Designing a minibinder against a glutaredoxin domain

The target is a glutaredoxin domain-containing protein, or possibly one domain of it. Its binding site is a mostly helical surface that mixes hydrophobic and charged side chains.

Target sequence: MDVVIYSRRDCLETAVMRDYLTRMGVDFRELAVDGDAGARLAWEDLDGQVTPLLVIDQRRIVRGLDLTRLDQIFGFIGC

Starting minibinder, with 81 residues and four helices: SARERYKRTLEFIIRILEHEGSGREAIQEARRMLDRADEGVDEREFERLRALILSSGSMFAEVLARHLTKAYEEARREEAQ

Here is the predicted structure of the unmutated complex.
């Protein structure tokens, strides 16, 4: 499973997203749109209007901290 | 404004705890604080909410408490000006 978070510094929703994924045992990498031009361009190509923006296996996108959708994707794995 | 960020942090705390179904006392306190936020921030309310969050059993307790503290301190400094 390939999980990427597009993030900004000082984003509370991103902080909660990190804790969620860590708690669920999901490995991820993070690309900072406010500190890396390549990350900014990739995020814009995904219609990036919000952070966090989560990309799973290069195809499934979760926009913002959508806990209901995160629970549907990951929420029952850690049981 | 720092006050507006403080109110948004309180709303976010409520949203997260309600989603988890945990921290009923913390939710109640945050709602009371949100209702009074335009009157100013209060140290006793802040410390009580922080303690309730940390004892809530939420998987996000530490990150929520940390961001509440930051938002409170910013709002307190803004009021002191």
């Amino acid at each position: 499973m390939d999980v990427v978070i597009y993030s900004r510094r000082d984003c509370l929703e991103t902080a909660v997203m990190r804790d969620y994924l860590t708690r669920m045992g999901v490995d991820f990498r993070e690309l900072a749109v406010d500190g890396d031009a390549g990350a900014r361009l990739a995020w814009e190509d995904l219609d990036g209007q919000v952070t966090p923006l989560l990309v799973i296996d290069q195809r499934r996108i979760v926009r913002g901290l959508d806990l209901t959708r995160l629970d549907q994707i990951f929420g029952f794995i850690g049981c | 404004s720092a006050r507006e960020r403080y109110k948004r942090t309180l709303e976010f705390i409520i949203r997260i705890l309600e989603h988890e179904g945990s921290g009923r006392e913390a939710i109640q306190e945050a709602r009371r604080m949100l209702d009074r936020a335009d009157e100013g921030v209060d140290e006793r309310e802040f410390e009580r909410l922080r303690a309730l969050i940390l004892s809530s059993g939420s998987m996000f307790a530490e990150v929520l408490a940390r961001h509440l503290t930051k938002a409170y301190e910013e709002a307190r400094r803004e009021e002191a000006q």

On the target, Leu12, Ala15, Val16, Tyr20, Leu65 and Leu67 supply the site's hydrophobic surface, while Asp10, Glu13, Asp19, Arg23 and Asp71 supply its charges. All structures and outcomes here are model predictions, not experimental results. Each mutant is made from the incumbent, the best design so far, and judged against it. Replacements are always in the binder.

Q: The first mutant changes isoleucine 16 to glutamine in helix 1, where the isoleucine just grazes target Val16, Leu65 and Leu67. Would you keep it or drop it?

A: Drop it; predicted binding suffers. No reliable bound arrangement emerges, but a polar amide probably suits these hydrophobic neighbours poorly.

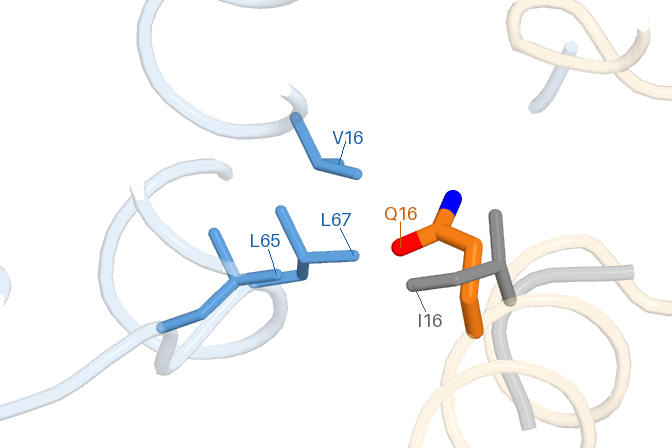
Isoleucine 16 to glutamine, with the old side chain gray, the new one orange, and target Val16, Leu65 and Leu67 blue. Here and below, any dashes link polar atoms that lie close in one sampled model; the text counts only contacts that most of the models share.

Q: Binder Glu74, in helix 4, has no lasting contact with the target. Can you tell me whether changing glutamate 74 to alanine affects binding?

A: It doesn't appear to in the prediction, so the incumbent stays. Alanine finds no partner either, and although binder Met59 now meets target Tyr20, that brings no evident benefit.

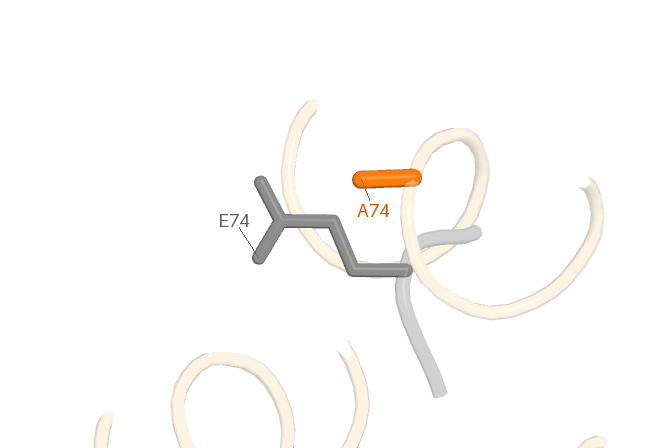
Glutamate 74 to alanine, with no target residue near enough to draw.

Q: Binder Thr9, in helix 1, also lacks a steady partner. Does changing threonine 9 to asparagine make the binder stickier?

A: Yes, it is predicted to be stickier, and this mutant becomes the incumbent. Asn9 brushes target Leu12, too faint a contact to explain the gain.

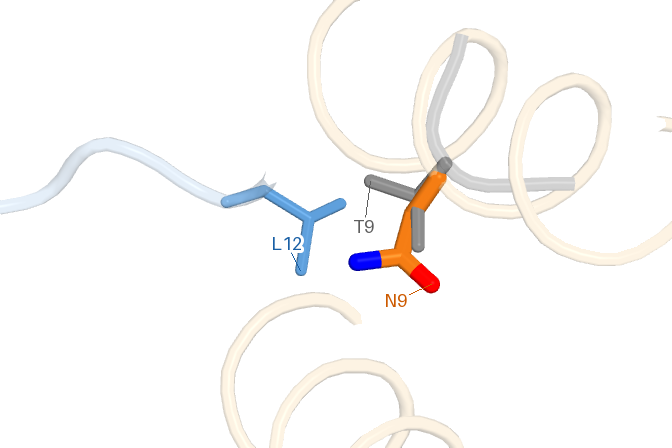
Threonine 9 to asparagine, beside target Leu12.

Q: This mutant changes histidine 19 to tyrosine, methionine 59 to serine and phenylalanine 60 to arginine. In helix 1, binder His19 rests against target Leu67 and Thr68 and hydrogen-bonds to Asp71. In a binder loop, Met59 lies against target Tyr20 and Arg23, its backbone hydrogen-bonding to the latter, while Phe60 covers target Val16, Asp19 and Tyr20. Is it a gain, a loss or neutral?

A: A large predicted loss, with no credible pose. Trading hydrophobic loop residues for polar ones and disturbing a hydrogen bond could both hurt, but their effects cannot be separated.

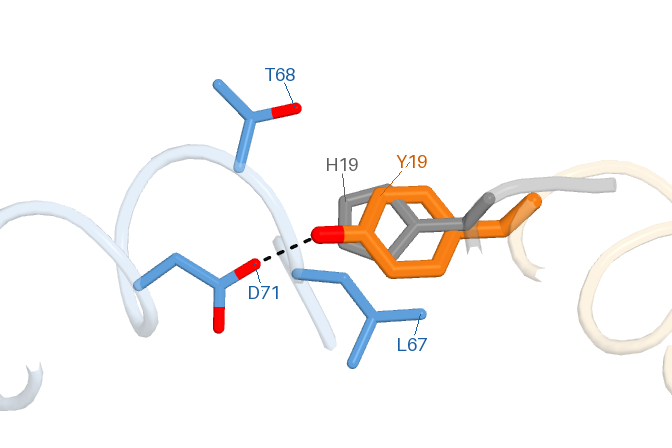
Histidine 19 to tyrosine, near target Leu67, Thr68 and Asp71.

Q: Glutamate 74 to alanine returns, now alongside binder Asn9, with the glutamate still holding no steady contact. Should we consider it a downgrade?

A: No, the prediction is essentially a lateral move, and Glu74 stays. Alanine again engages nothing on the target.

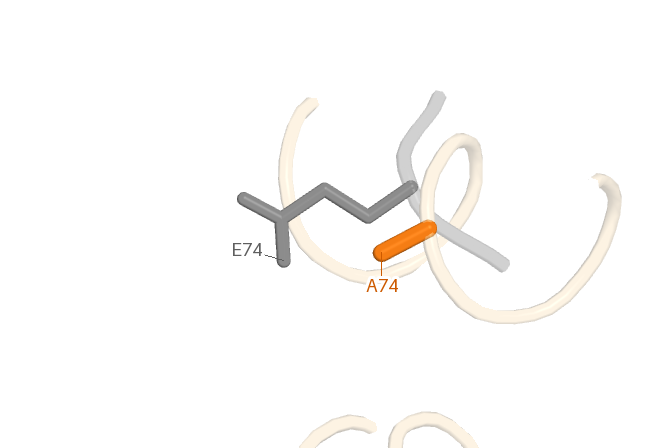
Glutamate 74 to alanine, with no target residue in drawing range.

Q: Now histidine 19 to glutamine comes alone, replacing the ring that touches target Leu67 and Thr68 and hydrogen-bonds to Asp71. Is this mutant a stronger binder?

A: No, it is modelled as weaker and cannot be placed with confidence. Glutamine can form hydrogen bonds too, so histidine's compact ring may be what lets it pack and bond at once.

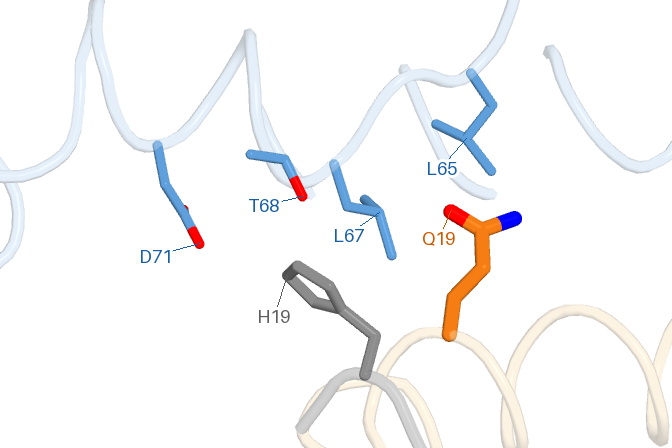
Histidine 19 to glutamine, near target Leu65, Leu67, Thr68 and Asp71.

Q: Changing phenylalanine 60 to serine removes the loop's ring from target Val16, Asp19 and Tyr20. Would you keep this mutant or drop it?

A: Drop it; computed binding suffers and the pose is uncertain. Small, polar serine presumably cannot cover the surface that phenylalanine buries.

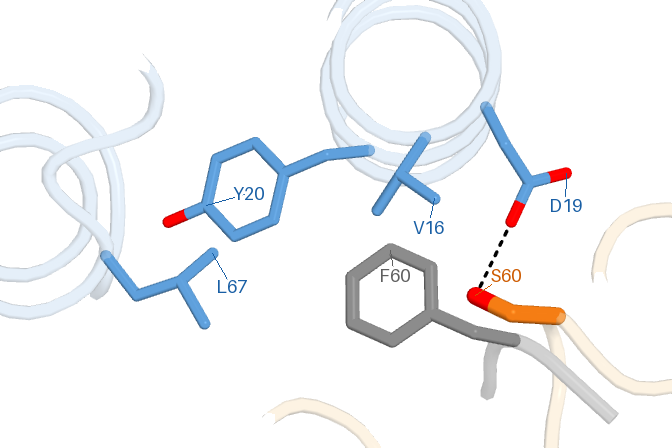
Phenylalanine 60 to serine, near target Val16, Asp19, Tyr20 and Leu67.

Q: Changing phenylalanine 60 to tryptophan instead offers a larger ring to target Val16, Asp19 and Tyr20. Does that affect binding?

A: It seems to: predicted binding weakens, and no dependable complex forms. With both serine and tryptophan faring worse, this spot probably selects for size and shape as well as hydrophobicity. Phe60 stays.

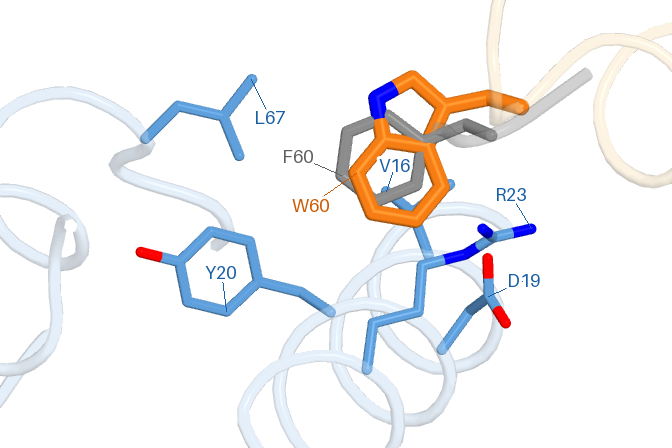
Phenylalanine 60 to tryptophan, near target Val16, Asp19, Tyr20 and Arg23.

Q: Binder Phe12, in helix 1, presses against target Leu12, Glu13, Val16 and Leu65. Does changing phenylalanine 12 to tyrosine make the binder stickier?

A: No, it is expected to be less sticky, and its placement is unreliable. The added hydroxyl may crowd an already tight space.

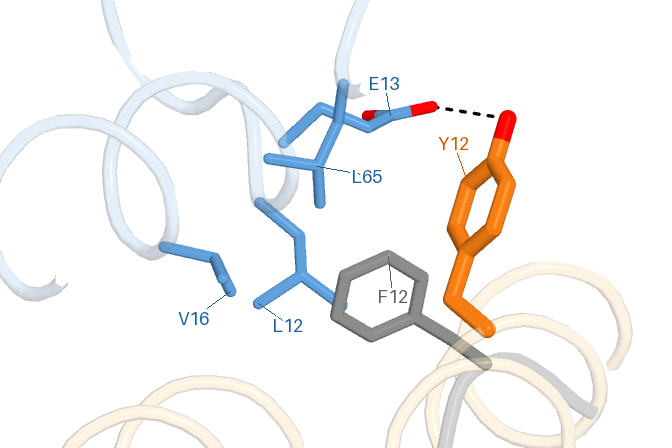
Phenylalanine 12 to tyrosine, among target Leu12, Glu13, Val16 and Leu65.

Q: Changing phenylalanine 12 to threonine puts a short, branched side chain where the ring meets those same target residues. Would you label it gain, loss or neutral?

A: A large predicted gain, giving a new incumbent. Thr12 retains only target Leu12 and Glu13, but binder Asn9 now settles against target Leu12, and binder Ile16 against target Val16 and Leu65. The bulky ring may have held its neighbours off the surface, which would fit the tyrosine result too.

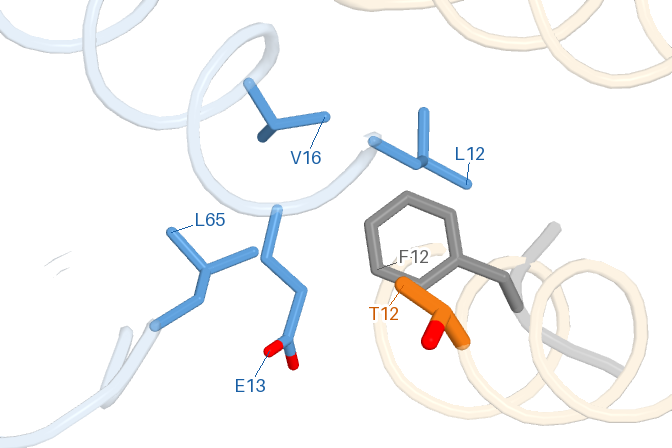
Phenylalanine 12 to threonine, among target Leu12, Glu13, Val16 and Leu65.

Q: This mutant changes arginine 5 to glutamine, glutamate 29 to leucine and phenylalanine 46 to alanine, in helices 1, 2 and 3 respectively. None of the old residues steadily touches the target. Is it a downgrade?

A: No, it is computed to be a lateral move, and the incumbent stands. The new residues also stay off the interface. Binder His67 loses contact with target Ala15 at no apparent cost.

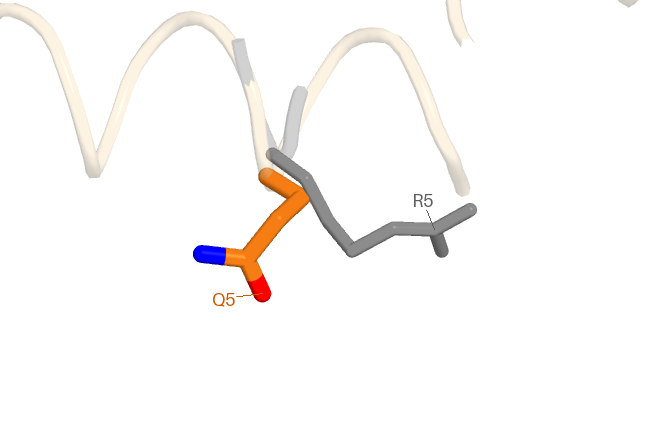
Arginine 5 to glutamine, with no target residue close enough to show.

Q: Consider isoleucine 16 to valine, arginine 44 to glutamate and valine 63 to threonine. Binder Ile16 contacts target Val16 and Leu65, Arg44 in binder helix 3 has no steady partner, and Val63 in binder helix 4 meets target Ala15. Is this mutant a stronger binder?

A: Yes, it is predicted to be stronger, and all three replacements are carried forward. Binder Val16 rests on target Leu67, while Glu44 stays clear of the target. Binder Thr63 keeps target Ala15 and adds a hydrogen bond to Asp19. Threonine offers valine's shape plus a hydroxyl, which plausibly suits that carboxylate, but no single replacement can take the credit.

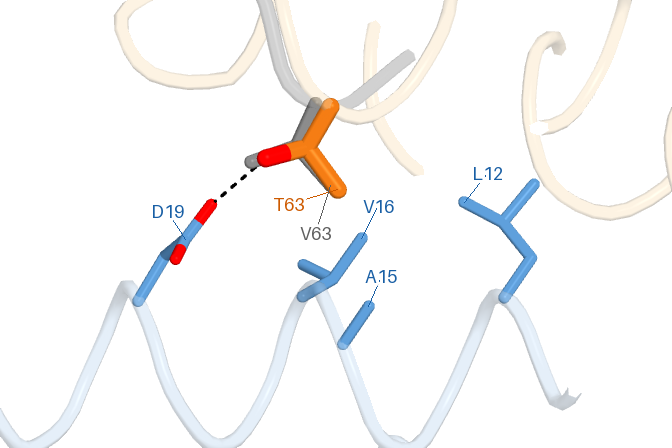
Valine 63 to threonine, near target Leu12, Ala15, Val16 and Asp19.

Q: Binder Ser55, in helix 3, makes no persistent target contact. Would you keep or drop serine 55 to arginine?

A: Either way; modelled binding doesn't shift, so the serine stays. Even arginine's long reach finds no steady partner.

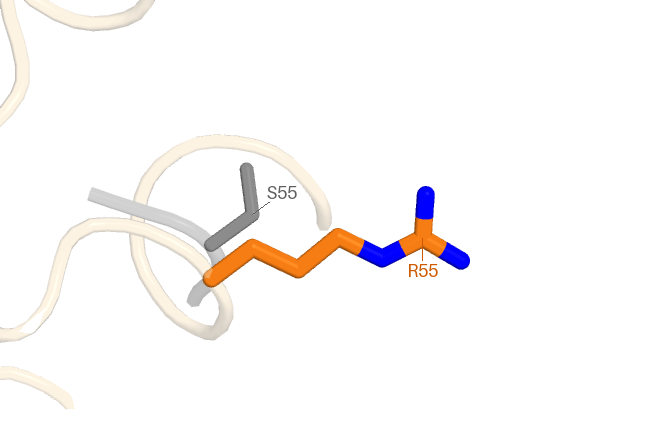
Serine 55 to arginine, with no target residue near enough to draw.

Q: Along helix 1, a mutant changes threonine 12 to leucine, valine 16 to leucine and histidine 19 to threonine. Binder Thr12 touches target Leu12 and Glu13. Binder Val16 and His19 both touch target Leu67, and the histidine hydrogen-bonds to target Asp71. Can you tell me whether binding is affected?

A: It seems to be: predicted binding weakens greatly. Binder Leu12 keeps the threonine's partners, binder Leu16 reaches target Val16, Leu65 and Leu67, and binder Thr19 and Phe60 both meet target Leu67, but the bond to Asp71 is gone. That loss, renewed bulk at position 12, or both may outweigh the added packing, though the replacements are not tested separately.

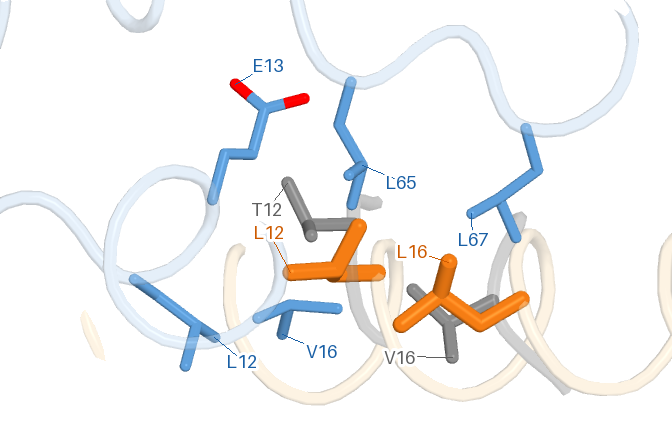
Threonine 12 to leucine and valine 16 to leucine, near target Leu12, Glu13, Val16, Leu65 and Leu67.

Q: Binder Gln28, in helix 2, has no regular contact with the target. Does changing glutamine 28 to alanine make the binder stickier?

A: No, it is predicted to be about equally sticky and is not adopted. Ala28 stays off the interface, and a new contact between binder Val16 and target Val16 makes little apparent difference.

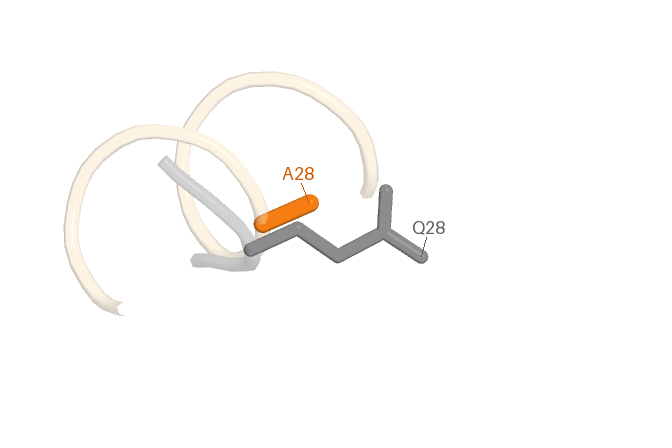
Glutamine 28 to alanine, with no target residue in drawing range.

Q: Changing glutamate 39 to arginine reverses a charge in helix 2 that has no steady target partner. Is that a gain, a loss or neutral?

A: Neutral in the prediction, so the incumbent holds. The Val16 residues of the two chains meet again, but the arginine is probably too distant to exploit the target's acidic groups.

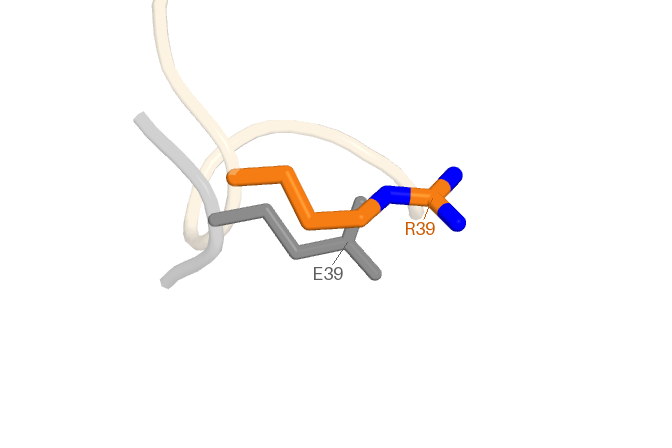
Glutamate 39 to arginine, with no target residue close enough to show.

Q: This mutant changes asparagine 9 to aspartate, serine 55 to arginine and, in helix 4, arginine 76 to alanine. Of the old residues, only Asn9 has a steady partner, target Leu12. Should we consider it a downgrade?

A: No, it is another predicted lateral move, and nothing is carried forward. Asp9 still rests on target Leu12, the other two stay unengaged, and binder Val16 again meets target Val16. Shape may matter more than charge at position 9.

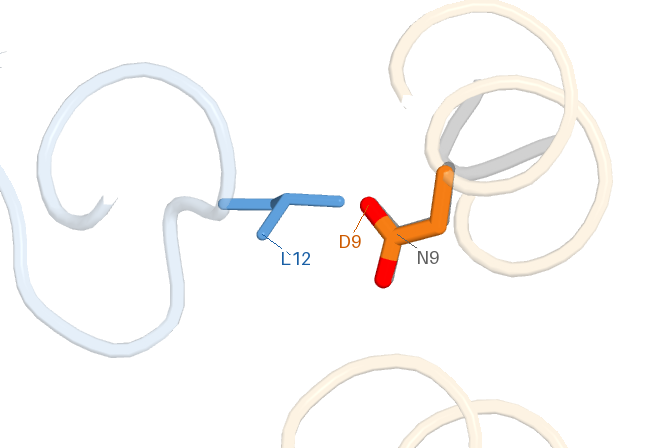
Asparagine 9 to aspartate, beside target Leu12.

The best design overall carries Asn9, Thr12, Val16, Glu44 and Thr63. It is predicted to bind far better than the start, with a confidently modelled interface.

Final sequence: SARERYKRNLETIIRVLEHEGSGREAIQEARRMLDRADEGVDEEEFERLRALILSSGSMFAETLARHLTKAYEEARREEAQ

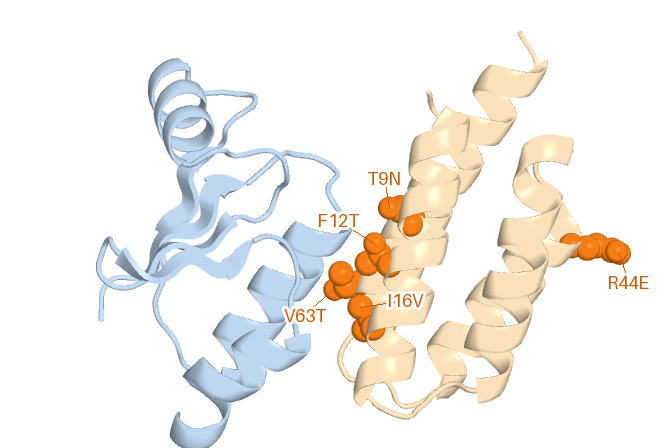
The final complex, with the target pale blue, the binder pale orange and the side chains that differ from the start as orange spheres.

Against this target, the predictions favor modest side chains along binder helix 1: asparagine at 9 beside target Leu12, threonine at 12 against target Leu12 and Glu13, and a hydrophobic residue such as valine at 16 by target Leu67. They favor histidine at 19, which reaches both target Leu67 and Asp71, and phenylalanine at 60 over target Val16, Asp19 and Tyr20. Threonine at 63 plausibly suits target Asp19, though it is tested only in combination.

The modelled interface also keeps binder Met59 against target Arg23, binder Leu64 and His67 against target Leu12, and salt bridges from binder Arg15 and Lys70 to target Glu13 and Asp10 respectively, none of them tested alone. Replacements confined to positions off the interface bring no predicted benefit. The predictions disfavor aromatic bulk at binder position 12, glutamine at 16, giving up His19, and either serine or tryptophan at 60.